User: The target is a bacterial virulence factor domain-containing protein, possibly one domain of it: MATYKILYWQEVPSQIRAEDGEDEITLPMPPKFMERIDQLATQRGLHGSDDYLAQWRWSDEEEREGSAQEVAEAVKAELESNCP
The starting antibody Fv is: VH: DVQLQESGPSLVKPSQTLSLTCSVTGDSIAKRKWSWIRKFPGNRLEYMGYVSKDGDTDYNPSLKSRISITRDTSKNQYYLDLNSVTTEDTATYYCANRRLRYWGQGTLVTVSA VL: DIVLTQSPATLSVTPGNSVSLSCRASQSVYMNLHWYQQKSHESPRLLIKFANELASGIPSRFSGSGSGTDFTLSINSVETEDFGMYFCQQSYDRPFTFGGGTKLEIK

Predicted structure:
């Protein structure tokens, strides 16, 4: 059993952090997600400002069966499949 | 705040067992994984292993035949035993939590005839 | 075991200047790379976790960057209390391993 959370910039995921007791693993999303964040920040007038930095947030923690590594990899794959 | 403190002999003879105690305050050892790390002369750090909340262990393969990490939850202490030591085991020994956030002050153990 | 190679071995700096320390992993550790400071006669102190996350109580002049195999610790405007050893450590694969260290010393 592991818990995980996702770091978002507004609606875009950037990394997953999972833990299973004391072990903790962080996986980044593929580079295209940071490219999307940069694009949206420009479109929404937020690039290079305190308002941009304020958009980073961690999701609530959720539980899933598996090791921290297995859960982080599964969540990453799901987020990749859901992003156009 | 979690605090860790190593104790034990500072001198051990070759072929003997090096035995150290880590005393933990500010947290229950029954809830967490707890580690031993050592630092050799020349600043090389080696992660030795940990004991989990259920008493299960995970050891560095380089030490697997010689290392034992145990605990006594009633004393809030955990222990390192390293068998059959040589002068190459001379190091400063640290106890720490699994994530290596909280460290003890370290204790130098010299292995010498 | 994942080998972490730190460079330079020694870095001499005048207080007030900025420096960067390098850590290279023998295989990807993703973001699972942490930085520690160790001063003489002290235990290691966590500075940066997960490549770029500043640990609690650490001054903002410290920062980290990188992912995968190449990582950098940066110190803006080095202060006299910053001199000592700096180690990287990976938590991606067992056993945890440490770099060989960089000594930061006064020029």
């Amino acid at each position: 059993m592991a818990t995980y959370k996702i770091l978002y910039w507004q609606e875009v995921p950037s990394q997953i952090r999972a833990e299973d007791g004391e072990d903790e693993i962080t996986l980044p999303m593929p580079p295209k997600f940071m490219e999307r964040i940069d694009q949206l920040a420009t479109q929404r007038g937020l690039h290079g400002s305190d308002d941009y930095l304020a958009q980073w947030r961690w999701s609530d923690e959720e539980e899933r069966e598996g090791s921290a590594q297995e859960v982080a990899e599964a969540v990453k794959a799901e987020l990749e499949s859901n992003c156009p | 705040d979690v605090q860790l403190q190593e104790s034990g002999p500072s001198l051990v003879k070759p072929s003997q067992t090096l035995s150290l105690t880590c005393s933990v305050t500010g947290d229950s050892i029954a809830k967490r994984k707890w580690s031993w790390i050592r630092k050799f002369p020349g600043n090389r750090l080696e992660y030795m292993g940990y004991v989990s909340k259920d008493g299960d262990t995970d050891y560095n393969p380089s030490l697997k035949s010689r290392i034992s990490i145990t605990r006594d939850t009633s004393k809030n202490q955990y222990y390192l035993d390293l068998n059959s030591v040589t002068t190459e085991d001379t190091a400063t020994y640290y106890c720490a939590n699994r994530r290596l956030r909280y460290w003890g002050q370290g204790t130098l153990v010299t292995v010498s005839a | 075991d994942i080998v972490l190679t730190q460079s330079p071995a020694t870095l001499s700096v005048t207080p007030g200047n900025s420096v960067s320390l390098s850590c290279r992993a023998s295989q990807s550790v993703y973001m699972n790379l942490h930085w520690y400071q160790q001063k003489s006669h002290e235990s290691p102190r966590l500075l940066i976790k997960f490549a770029n996350e500043l640990a609690s109580g650490i001054p903002s002049r410290f920062s980290g960057s990188g992912s995968g195999t190449d990582f950098t610790l940066s110190i803006n405007s080095v202060e006299t209390e910053d001199f000592g050893m700096y180690f990287c450590q990976q938590s991606y694969d067992r056993p945890f391993t440490f770099g060989g260290g960089t000594k930061l010393e006064i020029k």
Which site are we looking at?

Advisor: Target Gln15, Arg17, Glu19 and Glu24 through Pro28 lie in strands, while Asp20, Gly21, Glu22 and Asp23 form an acidic loop. Numbering is sequential along each chain. All structures and binding effects here are computed, not measured. Each variant is compared with the template, the best design so far.

User: What does VL arginine 94 to leucine do?

Advisor: Arg94, in CDR-L3, has no assignable contacts, because the starting design lacks a reliable pose. The variant is predicted to bind worse. Its pose is also uncertain, so contacts cannot explain why.

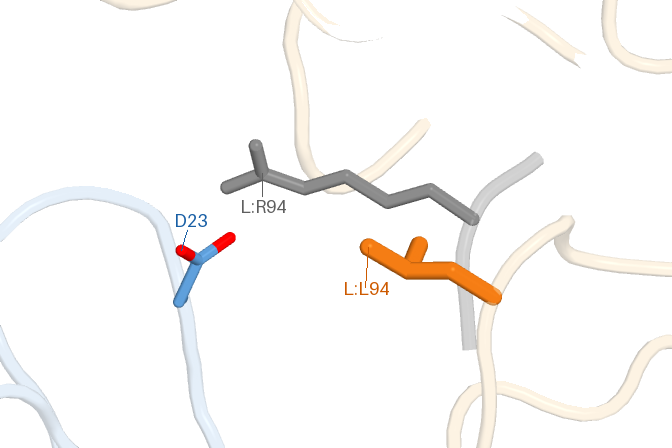
VL arginine 94 to leucine near target Asp23, with old side chains gray, new ones orange and target residues blue. Here and below, any dashes link polar atoms that lie close in one sampled model; the text follows the consensus of the predictions, so the two can differ.

User: And VL methionine 31 to valine?

Advisor: Met31, in CDR-L1, likewise has no known partner. The edit is predicted to be neutral. The pose remains unresolved, and the template stays.

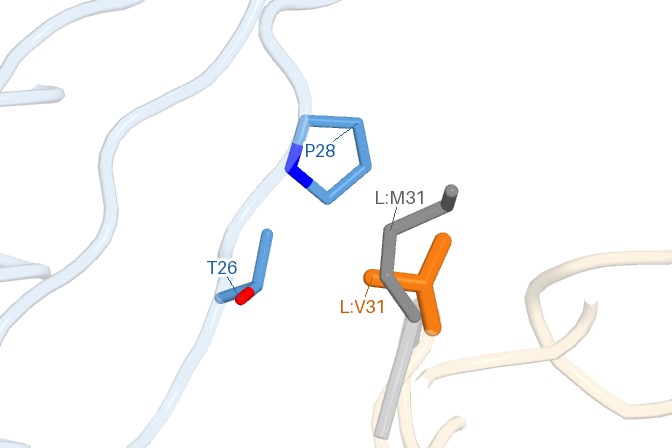
VL methionine 31 to valine near target Thr26 and Pro28.

User: What about VL tyrosine 30 to phenylalanine with VL tyrosine 92 to lysine?

Advisor: Neither tyrosine, in CDR-L1 and CDR-L3 respectively, has defined contacts. The predicted effect is positive, and this becomes the template. A pose emerges in which Phe30 rests against target Gln15, Thr26, Leu27 and Pro28, while Lys92 has no lasting partner. A nonpolar ring plausibly suits that leucine and proline surface, though the two edits are not separated.

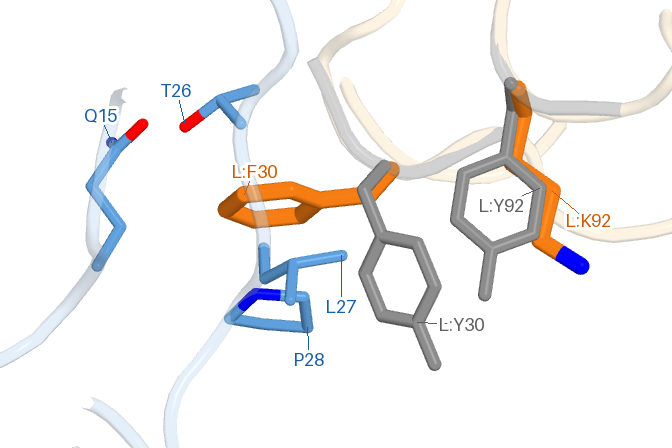
VL tyrosine 30 to phenylalanine and tyrosine 92 to lysine, with target Gln15, Thr26, Leu27 and Pro28.

User: How about VH arginine 99 to lysine, VL phenylalanine 50 to tryptophan and VL alanine 55 to methionine?

Advisor: Arg99, in CDR-H3, forms a salt bridge with target Glu19. In CDR-L2, Phe50 lies against target Arg17, Glu24, Ile25 and Thr26, while Ala55 makes no stable contact. The modelled interaction gets much weaker, so the template stays. No dependable pose survives, and no single edit can be blamed.

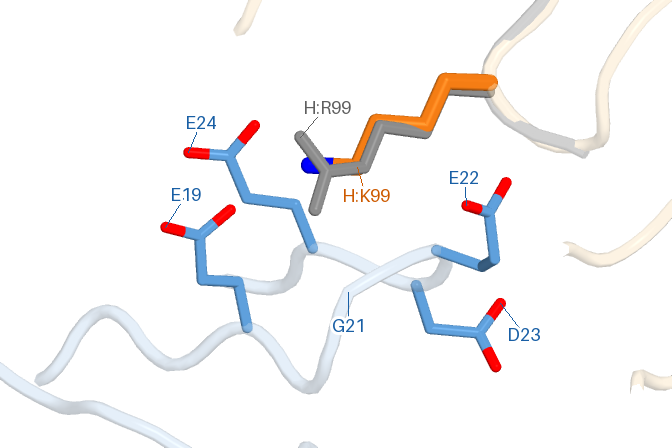
VH arginine 99 to lysine beside target Glu19 and Gly21 through Glu24.

User: What if VL takes phenylalanine 30 to tryptophan, asparagine 32 to glycine and lysine 49 to arginine?

Advisor: Phe30 covers the target patch around Leu27. Asn32, in CDR-L1, hydrogen-bonds to the target Thr26 backbone, and framework Lys49 grazes target Glu24. The combination is predicted to be strongly deleterious and is dropped. The pose becomes uncertain. Glycine cannot supply that side-chain hydrogen bond, which is one possible cause.

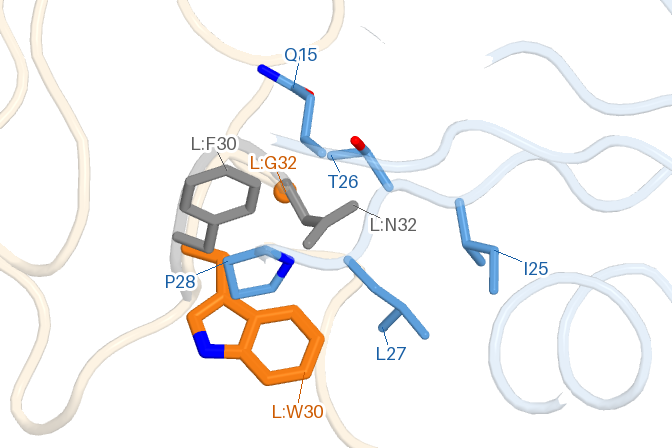
VL phenylalanine 30 to tryptophan and asparagine 32 to glycine, with target Gln15 and Ile25 through Pro28.

User: And VH arginine 98 to asparagine, VL methionine 31 to valine and VL lysine 92 to methionine?

Advisor: Arg98, in CDR-H3, pairs with target Asp23, Met31 skims target Gln15 and Thr26, and Lys92 has no steady partner. This is a better predicted binder, and all three edits enter the template. Asn98 hydrogen-bonds to Asp23 and the target Glu22 backbone, Val31 packs against Thr26, and Met92 brushes target Ile25 and Leu27. VL Asn32 adds packing on Thr26, and VL Arg94 bridges to Asp23. Shorter side chains may allow a closer fit, but the credit cannot be divided.

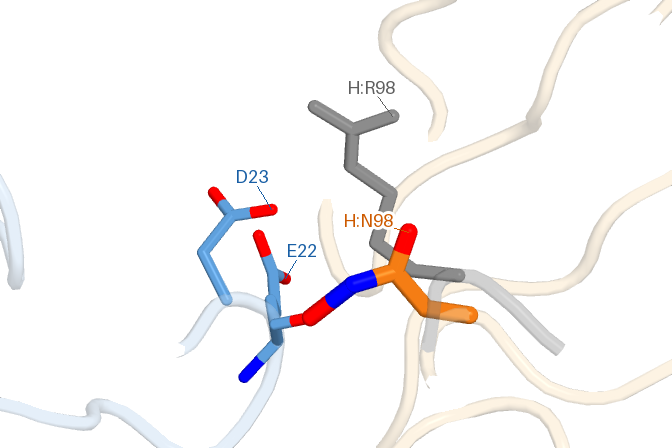
VH arginine 98 to asparagine with target Glu22 and Asp23.

User: What happens with VH serine 52 to arginine, VL asparagine 32 to aspartate and VL phenylalanine 50 to leucine?

Advisor: Ser52, in CDR-H2, lightly touches target Glu22. Asn32 holds target Thr26, and Phe50 meets target Arg17, Glu24 and Thr26. Predicted binding is far worse, leaving the template unchanged. The model no longer settles on a pose. Aspartate lacks asparagine's hydrogen-bond donor and leucine lacks a flat ring, so several causes are plausible.

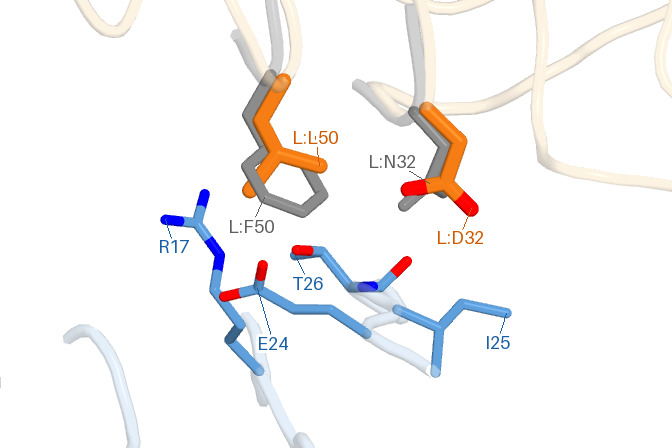
VL phenylalanine 50 to leucine and asparagine 32 to aspartate, with target Arg17, Glu24, Ile25 and Thr26.

User: What about VH arginine 99 to lysine alone?

Advisor: Arg99 now forms salt bridges with target Glu19 and Glu24 and a hydrogen bond to the target Asp20 backbone. The modelled interaction gets much stronger, and lysine joins the template. Lys99 keeps the Glu19 and Asp20 bonds and packs along target Glu22, Asp23 and Glu24. Its own Glu24 bridge goes, as do the bond from VH Asn98 to the Glu22 backbone and the bridge from VL Arg94 to Asp23. The slimmer cation probably fits this loop better. Its earlier failure came with other edits on a different template.

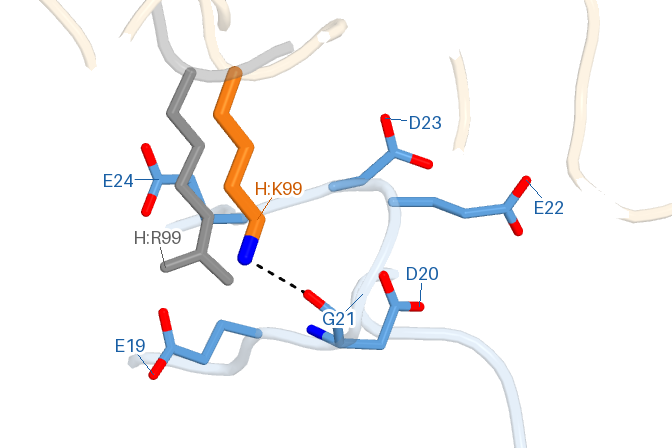
VH arginine 99 to lysine with target Glu19 through Glu24.

User: And VH lysine 99 to histidine?

Advisor: Lys99 ties target Glu19 to the binder and bonds to the Asp20 backbone. The predicted effect is strongly negative, so lysine stays. His99 only packs on target Asp23 and Glu24. VH Lys33 also loses its packing on Asp23 and VH Arg101 its Glu24 bridge, although VL Arg94 regains Asp23. Histidine, shorter and mostly uncharged, probably cannot replace lysine's reach and charge.

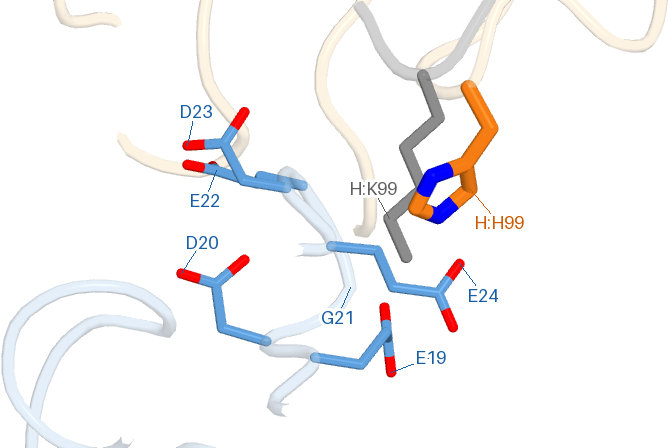
VH lysine 99 to histidine with target Glu19 through Glu24.

User: How does VH serine 52 to glycine fare?

Advisor: Ser52 only grazes target Glu22. The variant is a far poorer predicted binder and is set aside. Gly52 has no stable contact, and neighboring VH Lys53 loses its backbone hydrogen bond and packing with Glu22, though VH Asn98 and VL Arg94 regain their lost bonds. Serine may help hold CDR-H2 in shape.

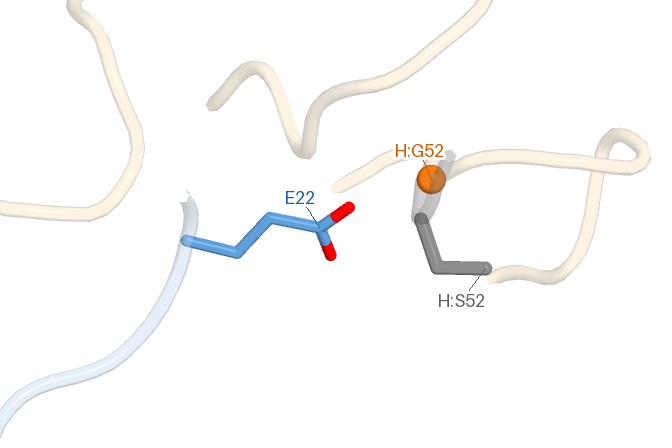
VH serine 52 to glycine near target Glu22.

User: What about VH arginine 32 to glutamine with VH lysine 53 to tyrosine?

Advisor: Arg32, in CDR-H1, rests on target Gly21, and Lys53 grips target Glu22. The pair is predicted to be highly deleterious and is not kept. Both new residues make only glancing contact, and added salt bridges from VH Lys33 to Glu22 and VL Arg94 to target Asp23 do not compensate. Removing two positive charges beside an acidic loop is a likely cost.

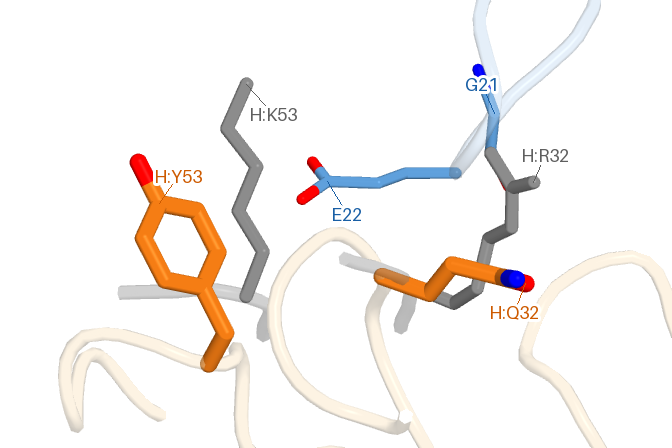
VH lysine 53 to tyrosine and arginine 32 to glutamine, with target Gly21 and Glu22.

User: And VL asparagine 32 to arginine?

Advisor: Asn32 packs against target Thr26 and bonds to its backbone. The variant is predicted to bind much worse, so asparagine remains. No trustworthy pose is left. Together with the glycine and aspartate variants, this suggests a need for a compact, neutral hydrogen-bonding group.

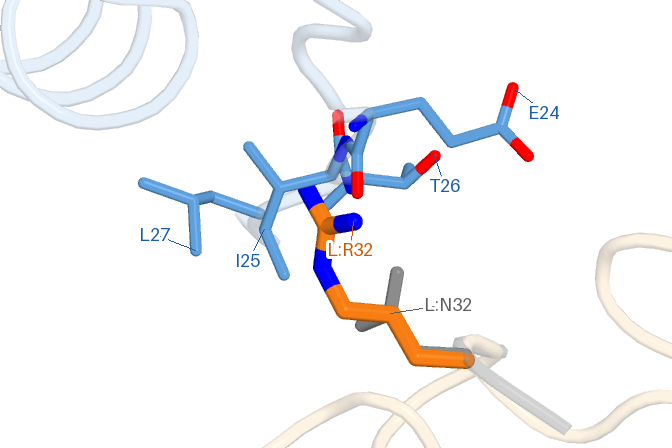
VL asparagine 32 to arginine with target Glu24 through Leu27.

User: What of VH alanine 30 to threonine, VL phenylalanine 50 to tryptophan and VL alanine 55 to methionine?

Advisor: Neither Ala30, in CDR-H1, nor Ala55 has a steady partner, while Phe50 spans target Arg17, Glu24, Ile25 and Thr26. The set is predicted to be beneficial and becomes the template. Trp50 covers the same residues, and Thr30 and Met55 make no lasting contact. VL Lys49 replaces VH Arg101 in bridging to Glu24. The broader ring may cover the strands better, but it is not tested alone.

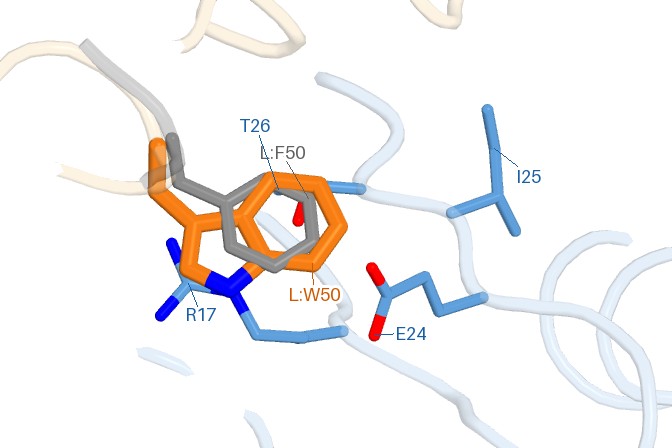
VL phenylalanine 50 to tryptophan with target Arg17, Glu24, Ile25 and Thr26.

User: And VH arginine 32 to tryptophan with VL tryptophan 50 to phenylalanine?

Advisor: Arg32 sits on target Gly21, and Trp50 lies across the strands. The modelled interaction gets weaker, so the template holds. Both replacements keep the same partners, so contacts do not explain the drop. The lost charge or the smaller ring at VL 50 could matter.

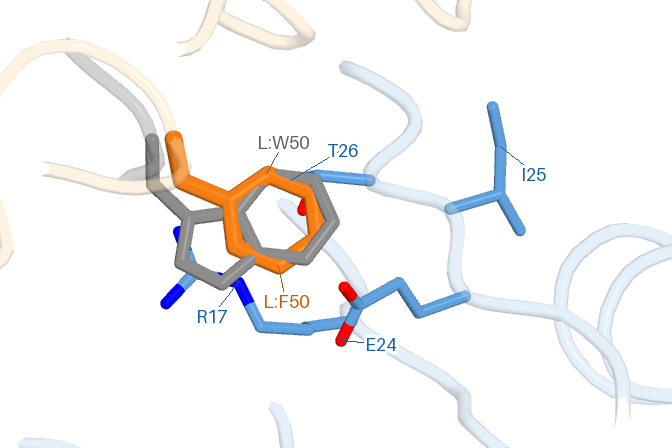
VL tryptophan 50 to phenylalanine with target Arg17, Glu24, Ile25 and Thr26.

User: What about VH arginine 32 to valine, VH lysine 33 to arginine and VL phenylalanine 30 to tyrosine?

Advisor: Arg32 meets target Gly21. Lys33, in CDR-H1, packs on target Glu22 and Asp23 and bridges to the latter. Phe30 covers target Gln15 and Thr26 through Pro28. The predicted effect is strongly negative, and none is kept. Arg33 adds a hydrogen bond to the Glu22 backbone and Tyr30 one to Gln15, but Val32 hardly reaches Gly21. VH Asn98 and Lys99 lose their bonds to Asp23 and target Asp20, and VH Asp54 nears like-charged Glu22. The disturbed hold on the loop probably outweighs the new bonds.

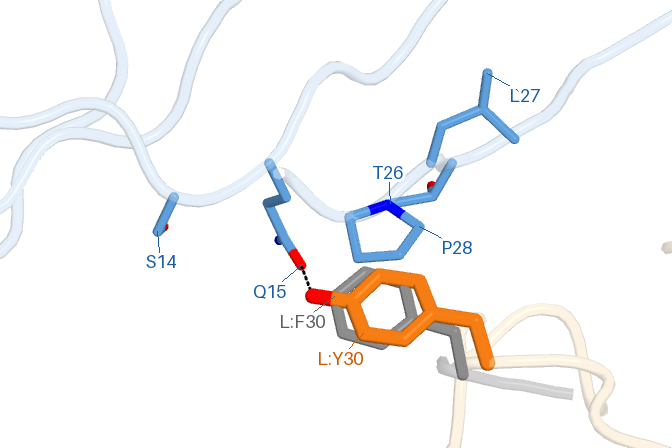
VL phenylalanine 30 to tyrosine with target Gln15, Thr26, Leu27 and Pro28.

User: Which design is best overall?

Advisor: The template carrying VH Thr30, Asn98 and Lys99 with VL Phe30, Val31, Trp50, Met55 and Met92. It has a confident modelled interface and is predicted to bind far better than the start: VH: DVQLQESGPSLVKPSQTLSLTCSVTGDSITKRKWSWIRKFPGNRLEYMGYVSKDGDTDYNPSLKSRISITRDTSKNQYYLDLNSVTTEDTATYYCANNKLRYWGQGTLVTVSA VL: DIVLTQSPATLSVTPGNSVSLSCRASQSVFVNLHWYQQKSHESPRLLIKWANELMSGIPSRFSGSGSGTDFTLSINSVETEDFGMYFCQQSMDRPFTFGGGTKLEIK

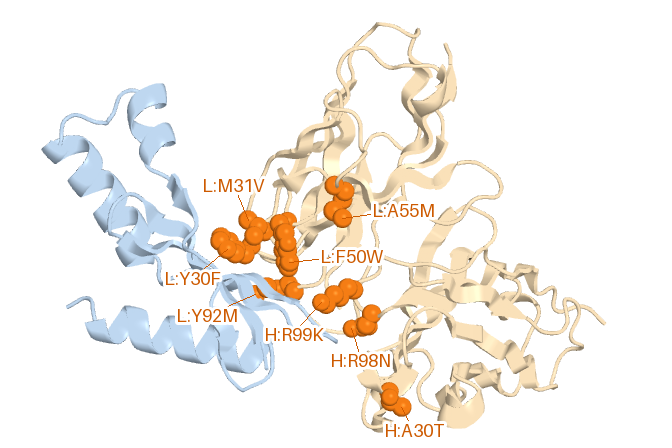
The final complex, with the target pale blue, the binder pale orange and side chains that differ from the start as orange spheres.

User: What does this target want from a binder?

Advisor: At the acidic loop, the predictions favor well-fitted positive and polar side chains from VH: Lys99 for Glu19 and the Asp20 backbone, Lys33 and Asn98 for Asp23, Arg32 over Gly21, and Lys53 at Glu22, apparently supported by Ser52.

Along the strands, they favor VL aromatics, with Phe30 by Leu27 and Pro28 and Trp50 across Arg17 and Glu24 through Thr26. Compact VL Val31 and Asn32 meet Thr26, while VL Lys49 and Glu53 pair with target Glu24 and Arg17, respectively.

They disfavor replacing VL Asn32, glycine at VH 52, histidine at VH 99 and removing positive charge near the loop. Extra salt bridges or hydrogen bonds do not guarantee better predicted binding, and edits that fail in one combination can succeed in another.